A glutamate in the middle of a helix stands out at this site on a bacterial STAS/SEC14 domain-containing protein, because all three CDR loops of the starting nanobody meet around it. More glutamates lie along the same helix, and the target's C-terminal tail runs nearby.

Target sequence: MNTIKIKVSPLDLLQAIQQLSQPELDQFIETFLQFKAQKIAPNLSKQESELLLKINQDLPLELQHQYQILIEKRHQETLTESEYEQLLELTEQVEKYQAQRMEYLTQLAQIRQVSLTTLITQMGVKSINND

Starting nanobody: QVQLVESGGGLVQPRGSLRLSCAASGFTFSSYGMSWYRQAPGKEREMVSTIGSRRGGTNYSDSVKGRFTISRDNAKNTVYLHMNSLKPEDTAVYYCNALNYSDSPWGQGTQVTVSS

Structure prediction before any mutation:
């Protein structure tokens, strides 16, 4: 029943967040991203906001860079056997990521009652070229 | 010019079977995963199944899992959807598309109608 108001700086909040265990931190980050999405687009339903967060979650930049390097080596026919195996593993990860993103996009298209093609254009979704 | 041509649809009785085909051209088919989608009347497209380009596995929506099988033949640039135990709810236009190729066009699709 007792509440007090404490003046807390952004630095104090960050320090408190650093004390979280890894699972607690993961949960906090998901909750915070949902909160941030609602602030940016307050007229969206919770379901739409969650889908937007998932759709906008990018592949790690290092993974994208490594993938493009290996694709270029495949085109130049300079892949080693080890690099070919790495390319197969990265391709599986990229394909899984894209399939998940497309599934979320179809769900959002259903909610907004727009075509999938229109939604992809409106959101500026770009693919990763495998050629 | 990327081109995707779906075929194999038709009218079928409940619990019947169909095999859909998607012939692809204009890109390196073996380098891309492939997906099947469907669009029922009055609804938007939904993803049905995916297949990886090489050693990637297959995935299915819950509504078709255990009844549909996706496969591909890279020599023929073709992806298939083997549909068994068909239900009236499976009535839709079926489309294929290339996974992670943003400019992949949609074909005309192939109509599957399961009588009620």
């Amino acid at each position: 029943m007792n509440t007090i108001k404490i003046k807390v700086s952004p630095l104090d909040l960050l320090q408190a967040i650093q004390q979280l265990s890894q699972p607690e931190l993961d949960q906090f980050i998901e909750t915070f991203l949902q909160f941030k999405a609602q602030k940016i687009a307050p007229n969206l339903s919770k379901q739409e906001s969650e889908l937007l967060l998932k759709i906008n979650q990018d592949l790690p930049l290092e993974l994208q860079h490594q993938y493009q390097i290996l694709i270029e080596k495949r085109h130049q026919e300079t892949l080693t056997e080890s690099e070919y195996e790495q390319l197969l593993e990265l391709t599986e990860q990229v394909e899984k990521y894209q399939a998940q993103r497309m599934e979320y996009l179809t769900q959002l298209a259903q909610i907004r009652q727009v075509s999938l093609t229109t939604l992809i254009t409106q959101m500026g979704v770009k693919s990763i070229n495998n050629d | 010019q990327v081109q995707l041509v779906e075929s194999g649809g038709g009218l079928v009785q409940p619990r019947g079977s169909l095999r859909l085909s998607c012939a692809a051209s204009g890109f390196t088919f073996s380098s891309y995963g492939m997906s099947w989608y469907r669009q029922a009347p009055g609804k938007e497209r939904e993803m049905v199944s995916t297949i990886g380009s090489r050693r990637g596995g297959t995935n299915y929506s819950d509504s078709v899992k255990g009844r549909f099988t996706i496969s591909r033949d890279n020599a023929k640039n073709t992806v298939y959807l083997h549909m068994n135990s068909l239900k009236p709810e499976d009535t839709a236009v079926y489309y294929c598309n290339a996974l992670n190729y943003s400019d992949s066009p949609w074909g005309q699709g192939t109509q599957v109608t399961v009588s009620s």

All structures and effects on binding described here come from computation, and none from experiment. Numbering is sequential along each chain and follows no antibody scheme.

The central glutamate, target E95, hydrogen-bonds to binder G33 and S53 and lies against binder L99. Each variant is made from the current lead, initially the starting nanobody, and compared with it.

## Variant 1: S31→K

S31→K leaves predicted binding essentially unchanged and is not kept. This CDR1 position hydrogen-bonds to target N130 through its backbone, which lysine does just as serine did. The new positive charge sits near target R74, and binder W106 loses its hydrogen bond to target T117, at no evident net cost.

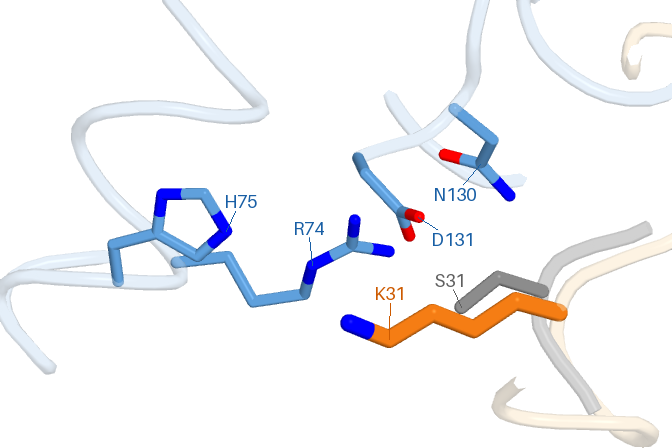
S31→K near target R74, H75, N130 and D131, with the old side chain gray, the new one orange and target residues blue. The close-ups each come from a single predicted structure, whose polar contacts are dashed; the text counts only contacts that most of the models share.

## Variant 2: G52→H + S53→I

G52→H + S53→I causes a large predicted loss. In the lead's CDR2, G52 only grazes target E95, while S53 hydrogen-bonds to it through both backbone and side chain. Removing the serine hydroxyl is a plausible cause, but the variant cannot be placed reliably and either mutation could be responsible.

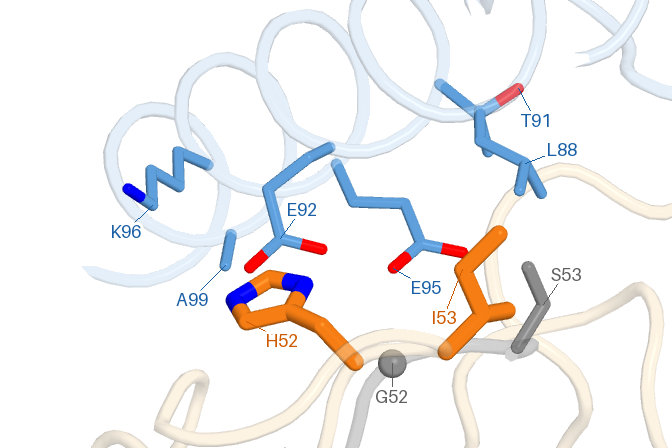
G52→H + S53→I beside target E92, E95 and K96.

## Variant 3: N100→I

A predicted loss follows N100→I. This CDR3 asparagine rests against target Q98 and hydrogen-bonds to S127 and N130 in the tail. The variant's pose is uncertain, but isoleucine cannot form the side-chain bond to N130, which may account for the result.

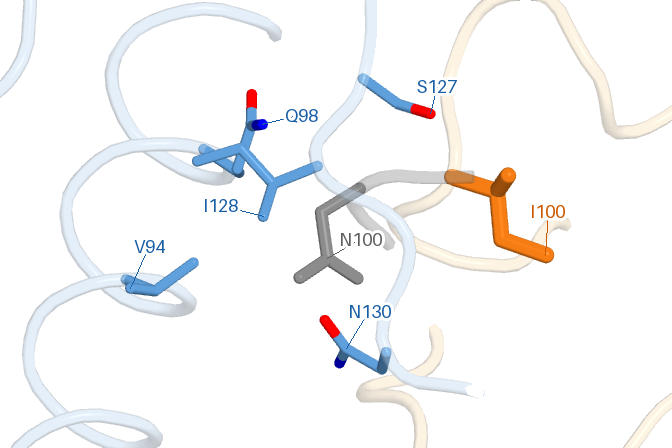
N100→I overlaid on the lead's pose, with target Q98, S127, I128 and N130.

## Variant 4: S31→T + G56→N

Together, S31→T + G56→N give a predicted loss. Binder S31 uses its backbone to reach target N130, and G56 in CDR2 has no consistent partner. No dependable pose emerges, and the old contacts do not explain the outcome.

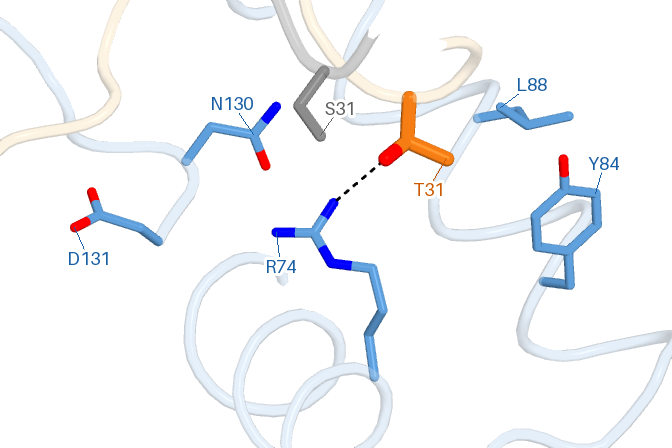
S31→T near target R74, N130 and D131.

## Variant 5: R55→L

With R55→L, the predicted loss is large. The CDR2 arginine forms salt bridges with target E85, E89 and E92 and leans on L88. Leucine offers these carboxylates neither charge nor hydrogen bonds, a likely mismatch, although there is no trustworthy pose to confirm it.

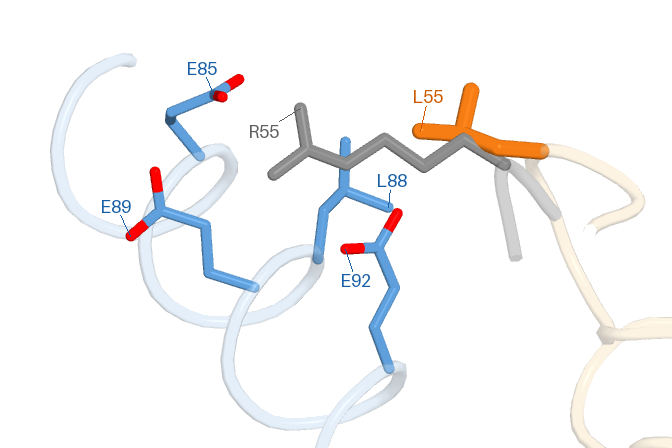
R55→L overlaid on the lead's pose, among target E85, L88, E89 and E92.

## Variant 6: R55→H

R55→H is predicted to be about neutral, so the lead stands. Histidine gives up the salt bridges but touches and hydrogen-bonds to target E92, while binder N100 and Y101 add contacts with the tail. The contrast with leucine suggests that a polar partner for the acidic patch can suffice, perhaps helped by those adjustments.

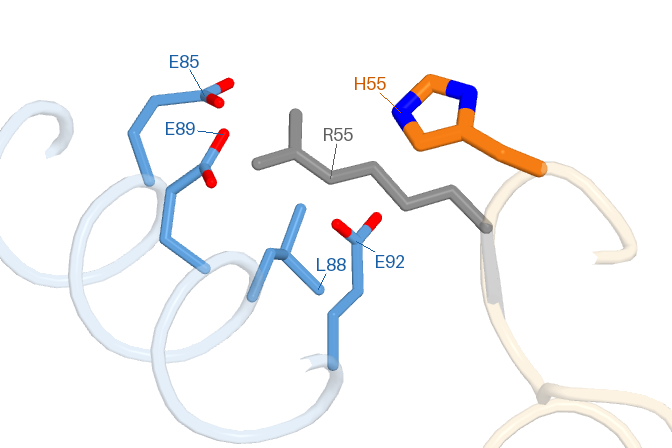
R55→H among target E85, L88, E89 and E92.

## Variant 7: L99→G

L99→G produces a large predicted loss. The CDR3 leucine lies against target E95, Q98 and A99 at the centre of the site. Glycine probably leaves a gap and loosens the loop, though the variant's placement is unresolved.

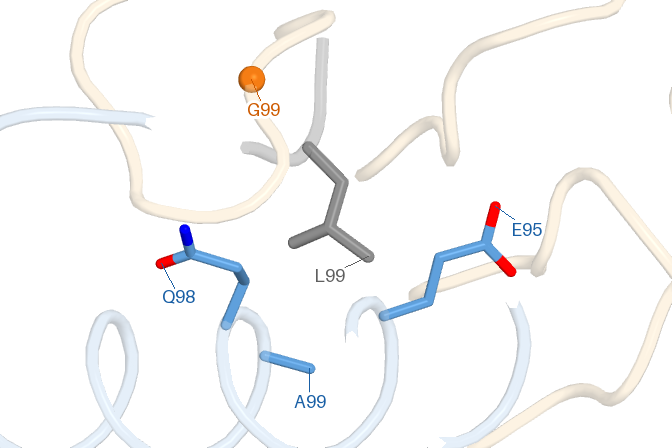
L99→G overlaid on the lead's pose, facing target E95, Q98 and A99.

## Variant 8: S31→G + Y101→D

Predicted binding holds level with S31→G + Y101→D, and the pair is set aside. Binder Y101 only brushes target S127, whereas aspartate forms a salt bridge with target R101 and contacts V125. Binder position 31 meanwhile loses its backbone bond to target N130. The effects may cancel, or both may be small.

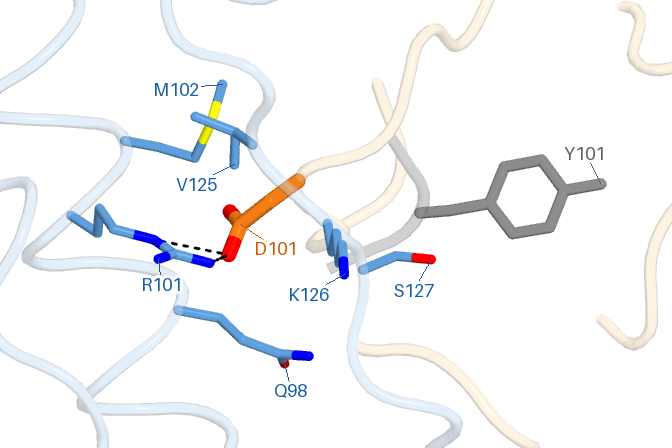
Y101→D near target R101, V125 and S127, with the old binder overlaid on the new pose.

## Variant 9: S53→N + L99→A

S53→N + L99→A brings a large predicted loss. Both original residues contact target E95, and the variant has no reliable pose. Alanine may be too short to replace leucine's packing, consistent with the glycine result, but asparagine could also disturb the hydrogen bonds to E95.

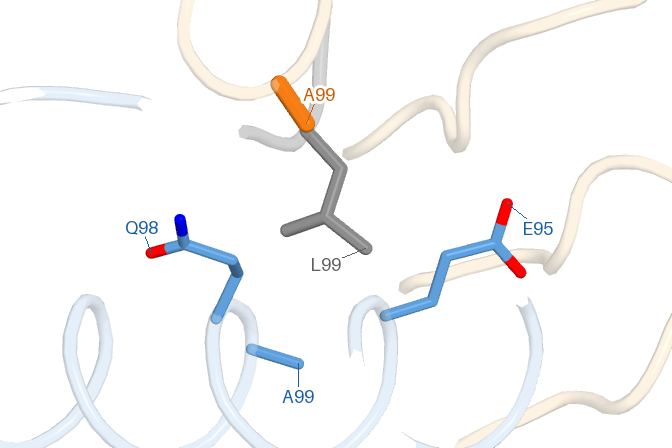
L99→A overlaid on the lead's pose, facing target E95, Q98 and A99.

## Variant 10: G52→Y

G52→Y yields a predicted gain, and this variant becomes the current lead. Where glycine scarcely reaches target E95, tyrosine lies against both E95 and K96. Glutamate and lysine carry hydrocarbon segments beneath their charged tips, and covering these with a broad ring plausibly outweighs the lost hydrogen bond between binder W106 and target T117.

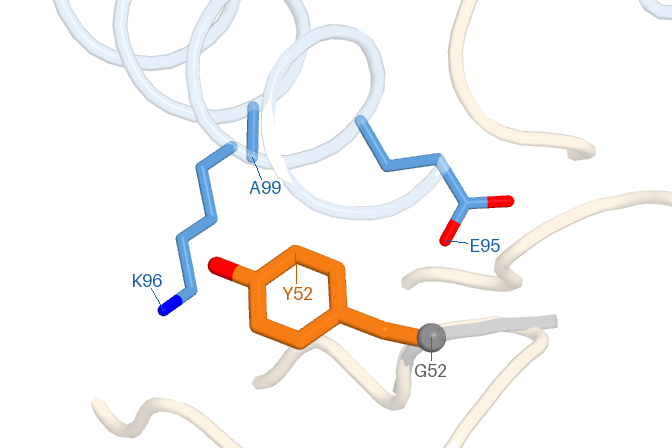
G52→Y beside target E95, K96 and A99.

## Variant 11: S31→R + S102→G

A predicted gain comes with S31→R + S102→G, and both are carried forward. Arginine keeps the backbone bond to target N130 and packs against R74 despite their like charges, as flat guanidinium groups can. Binder position 102 skims target S127 before and after. Elsewhere, binder Y52 reaches target A99 and binder R54 pairs with target E85. Neither mutation can be credited alone.

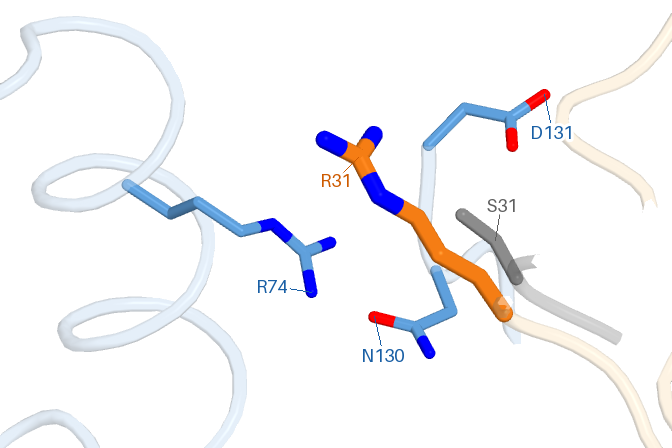
S31→R near target R74, N130 and D131.

## Variant 12: T50→F

T50→F results in a predicted loss. Phenylalanine meets target A99, which threonine hardly reaches, but binder Y52 exchanges its contact with A99 for one with target E92. Binder R54 and R55 also lose salt bridges to target E85 and E92, respectively. The extra bulk appears to displace its CDR2 neighbours.

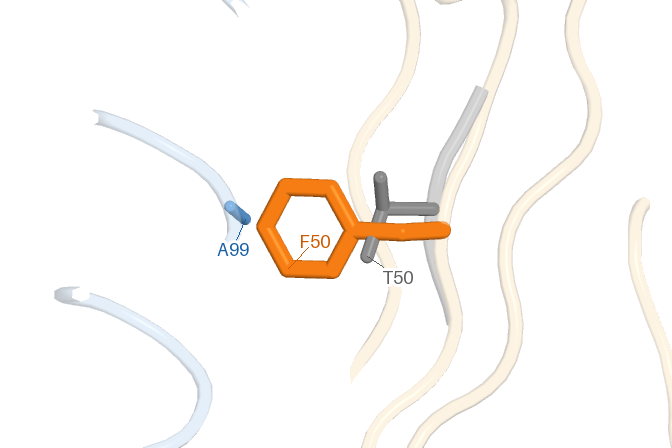
T50→F beside target A99.

## Variant 13: T28→N + Y52→Q

The combination T28→N + Y52→Q shows a predicted loss. Glutamine still contacts target E95 and K96 and adds a hydrogen bond to the E92 backbone, but no longer covers A99. Binder N28 makes only a glancing contact with target D131. Losing the ring seems the likelier cause, though it is not tested alone here.

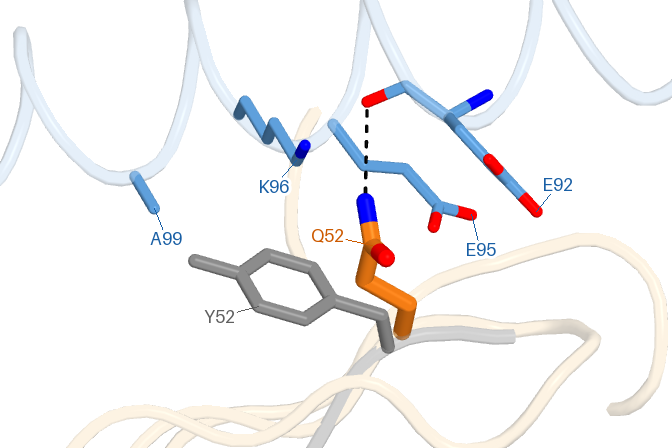
Y52→Q beside target E92, E95, K96 and A99.

## Variant 14: F27→E + L99→M

For F27→E + L99→M, the prediction is a large loss. Methionine retains contact with target A99 but not E95 or Q98. Binder position 27 has no steady target contact in either form, yet binder Y32 loses its bonds to the backbone of target N130 and D131. Glutamate may unsettle CDR1 while methionine fits the helix less well, and new contacts from framework E44 do not compensate.

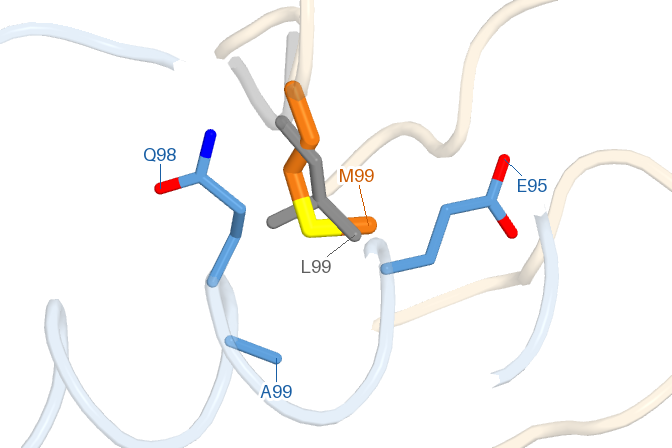
L99→M facing target E95, Q98 and A99.

## Variant 15: Y101→K

Y101→K gives a predicted gain and joins the current lead. Tyrosine has only marginal contact with target S127, N129 and D131, whereas lysine forms a salt bridge with D131. A long, positively charged side chain seems well suited to the acidic end of the tail.

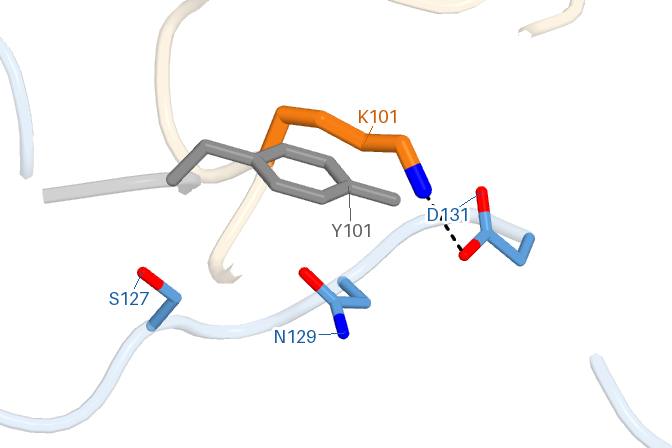
Y101→K near target S127, N129 and D131.

## Variant 16: Y52→H

Y52→H leads to a predicted loss. Like glutamine, histidine keeps target E95 and K96, gains a hydrogen bond to E92 and lets go of A99. This shared pattern suggests that tyrosine's reach across the helix is worth more than the added polar contact.

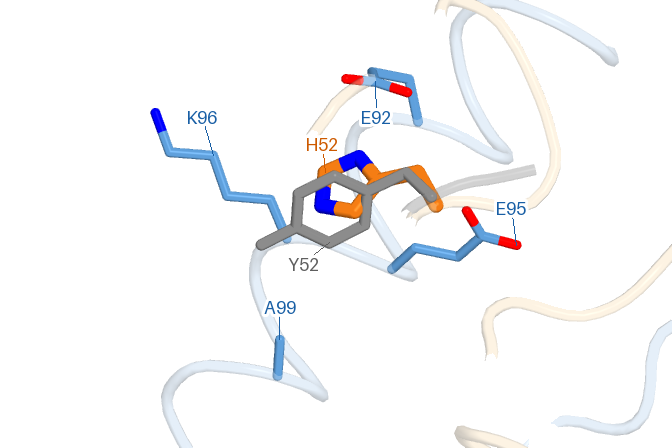
Y52→H beside target E92, E95, K96 and A99.

## Variant 17: Y32→M

The outcome of Y32→M is a predicted loss. This CDR1 tyrosine rests on target N130 and hydrogen-bonds to the tail's backbone and the D131 side chain, while methionine makes only faint contact. Binder N100 also loses packing against target Q98, and binder G102 its backbone bond to target N129. Tyrosine may therefore help hold the tail in place for CDR3.

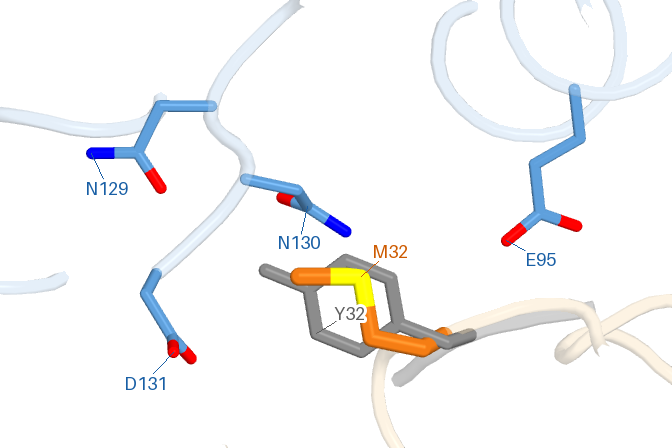
Y32→M near target E95, N129, N130 and D131.

## The resulting design

The best design carries S31→R + G52→Y + Y101→K + S102→G, which amounts to a large predicted gain over the start, and its interface is modelled with confidence.

Final nanobody: QVQLVESGGGLVQPRGSLRLSCAASGFTFSRYGMSWYRQAPGKEREMVSTIYSRRGGTNYSDSVKGRFTISRDNAKNTVYLHMNSLKPEDTAVYYCNALNKGDSPWGQGTQVTVSS

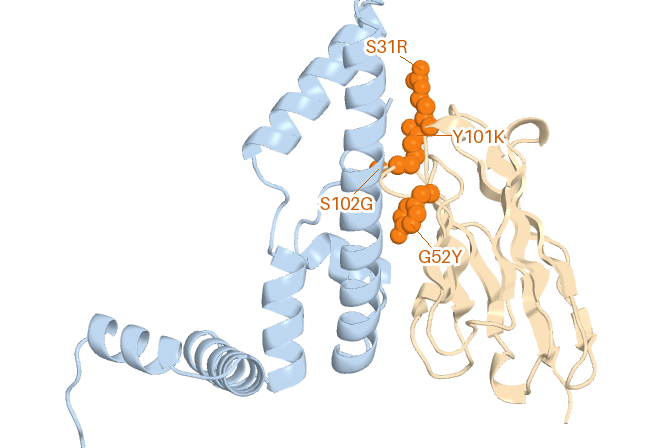
The final complex, with the target pale blue, the binder pale orange and side chains that differ from the start as orange spheres.

Along the target helix, the predictions favor close packing around E95, with leucine at binder position 99 and tyrosine at 52. Serine at 53 supplies hydrogen bonds there, although it is never mutated alone. Facing the target's glutamate patch, binder position 55 does best with a positive or hydrogen-bonding side chain such as arginine or histidine.

At the target's tail, the predictions favor binder Y32 and N100 for hydrogen bonding and K101 for pairing with target D131. Binder R31 and G102 are supported only as a pair. Framework Y37, E44, M47 and W106 extend the modelled interface but remain untested.

The predictions weigh against shrinking binder residue 99, placing purely hydrophobic side chains at 32, 55 or 100, crowding position 50 with an aromatic ring, or trading the tyrosine at 52 for a smaller polar residue.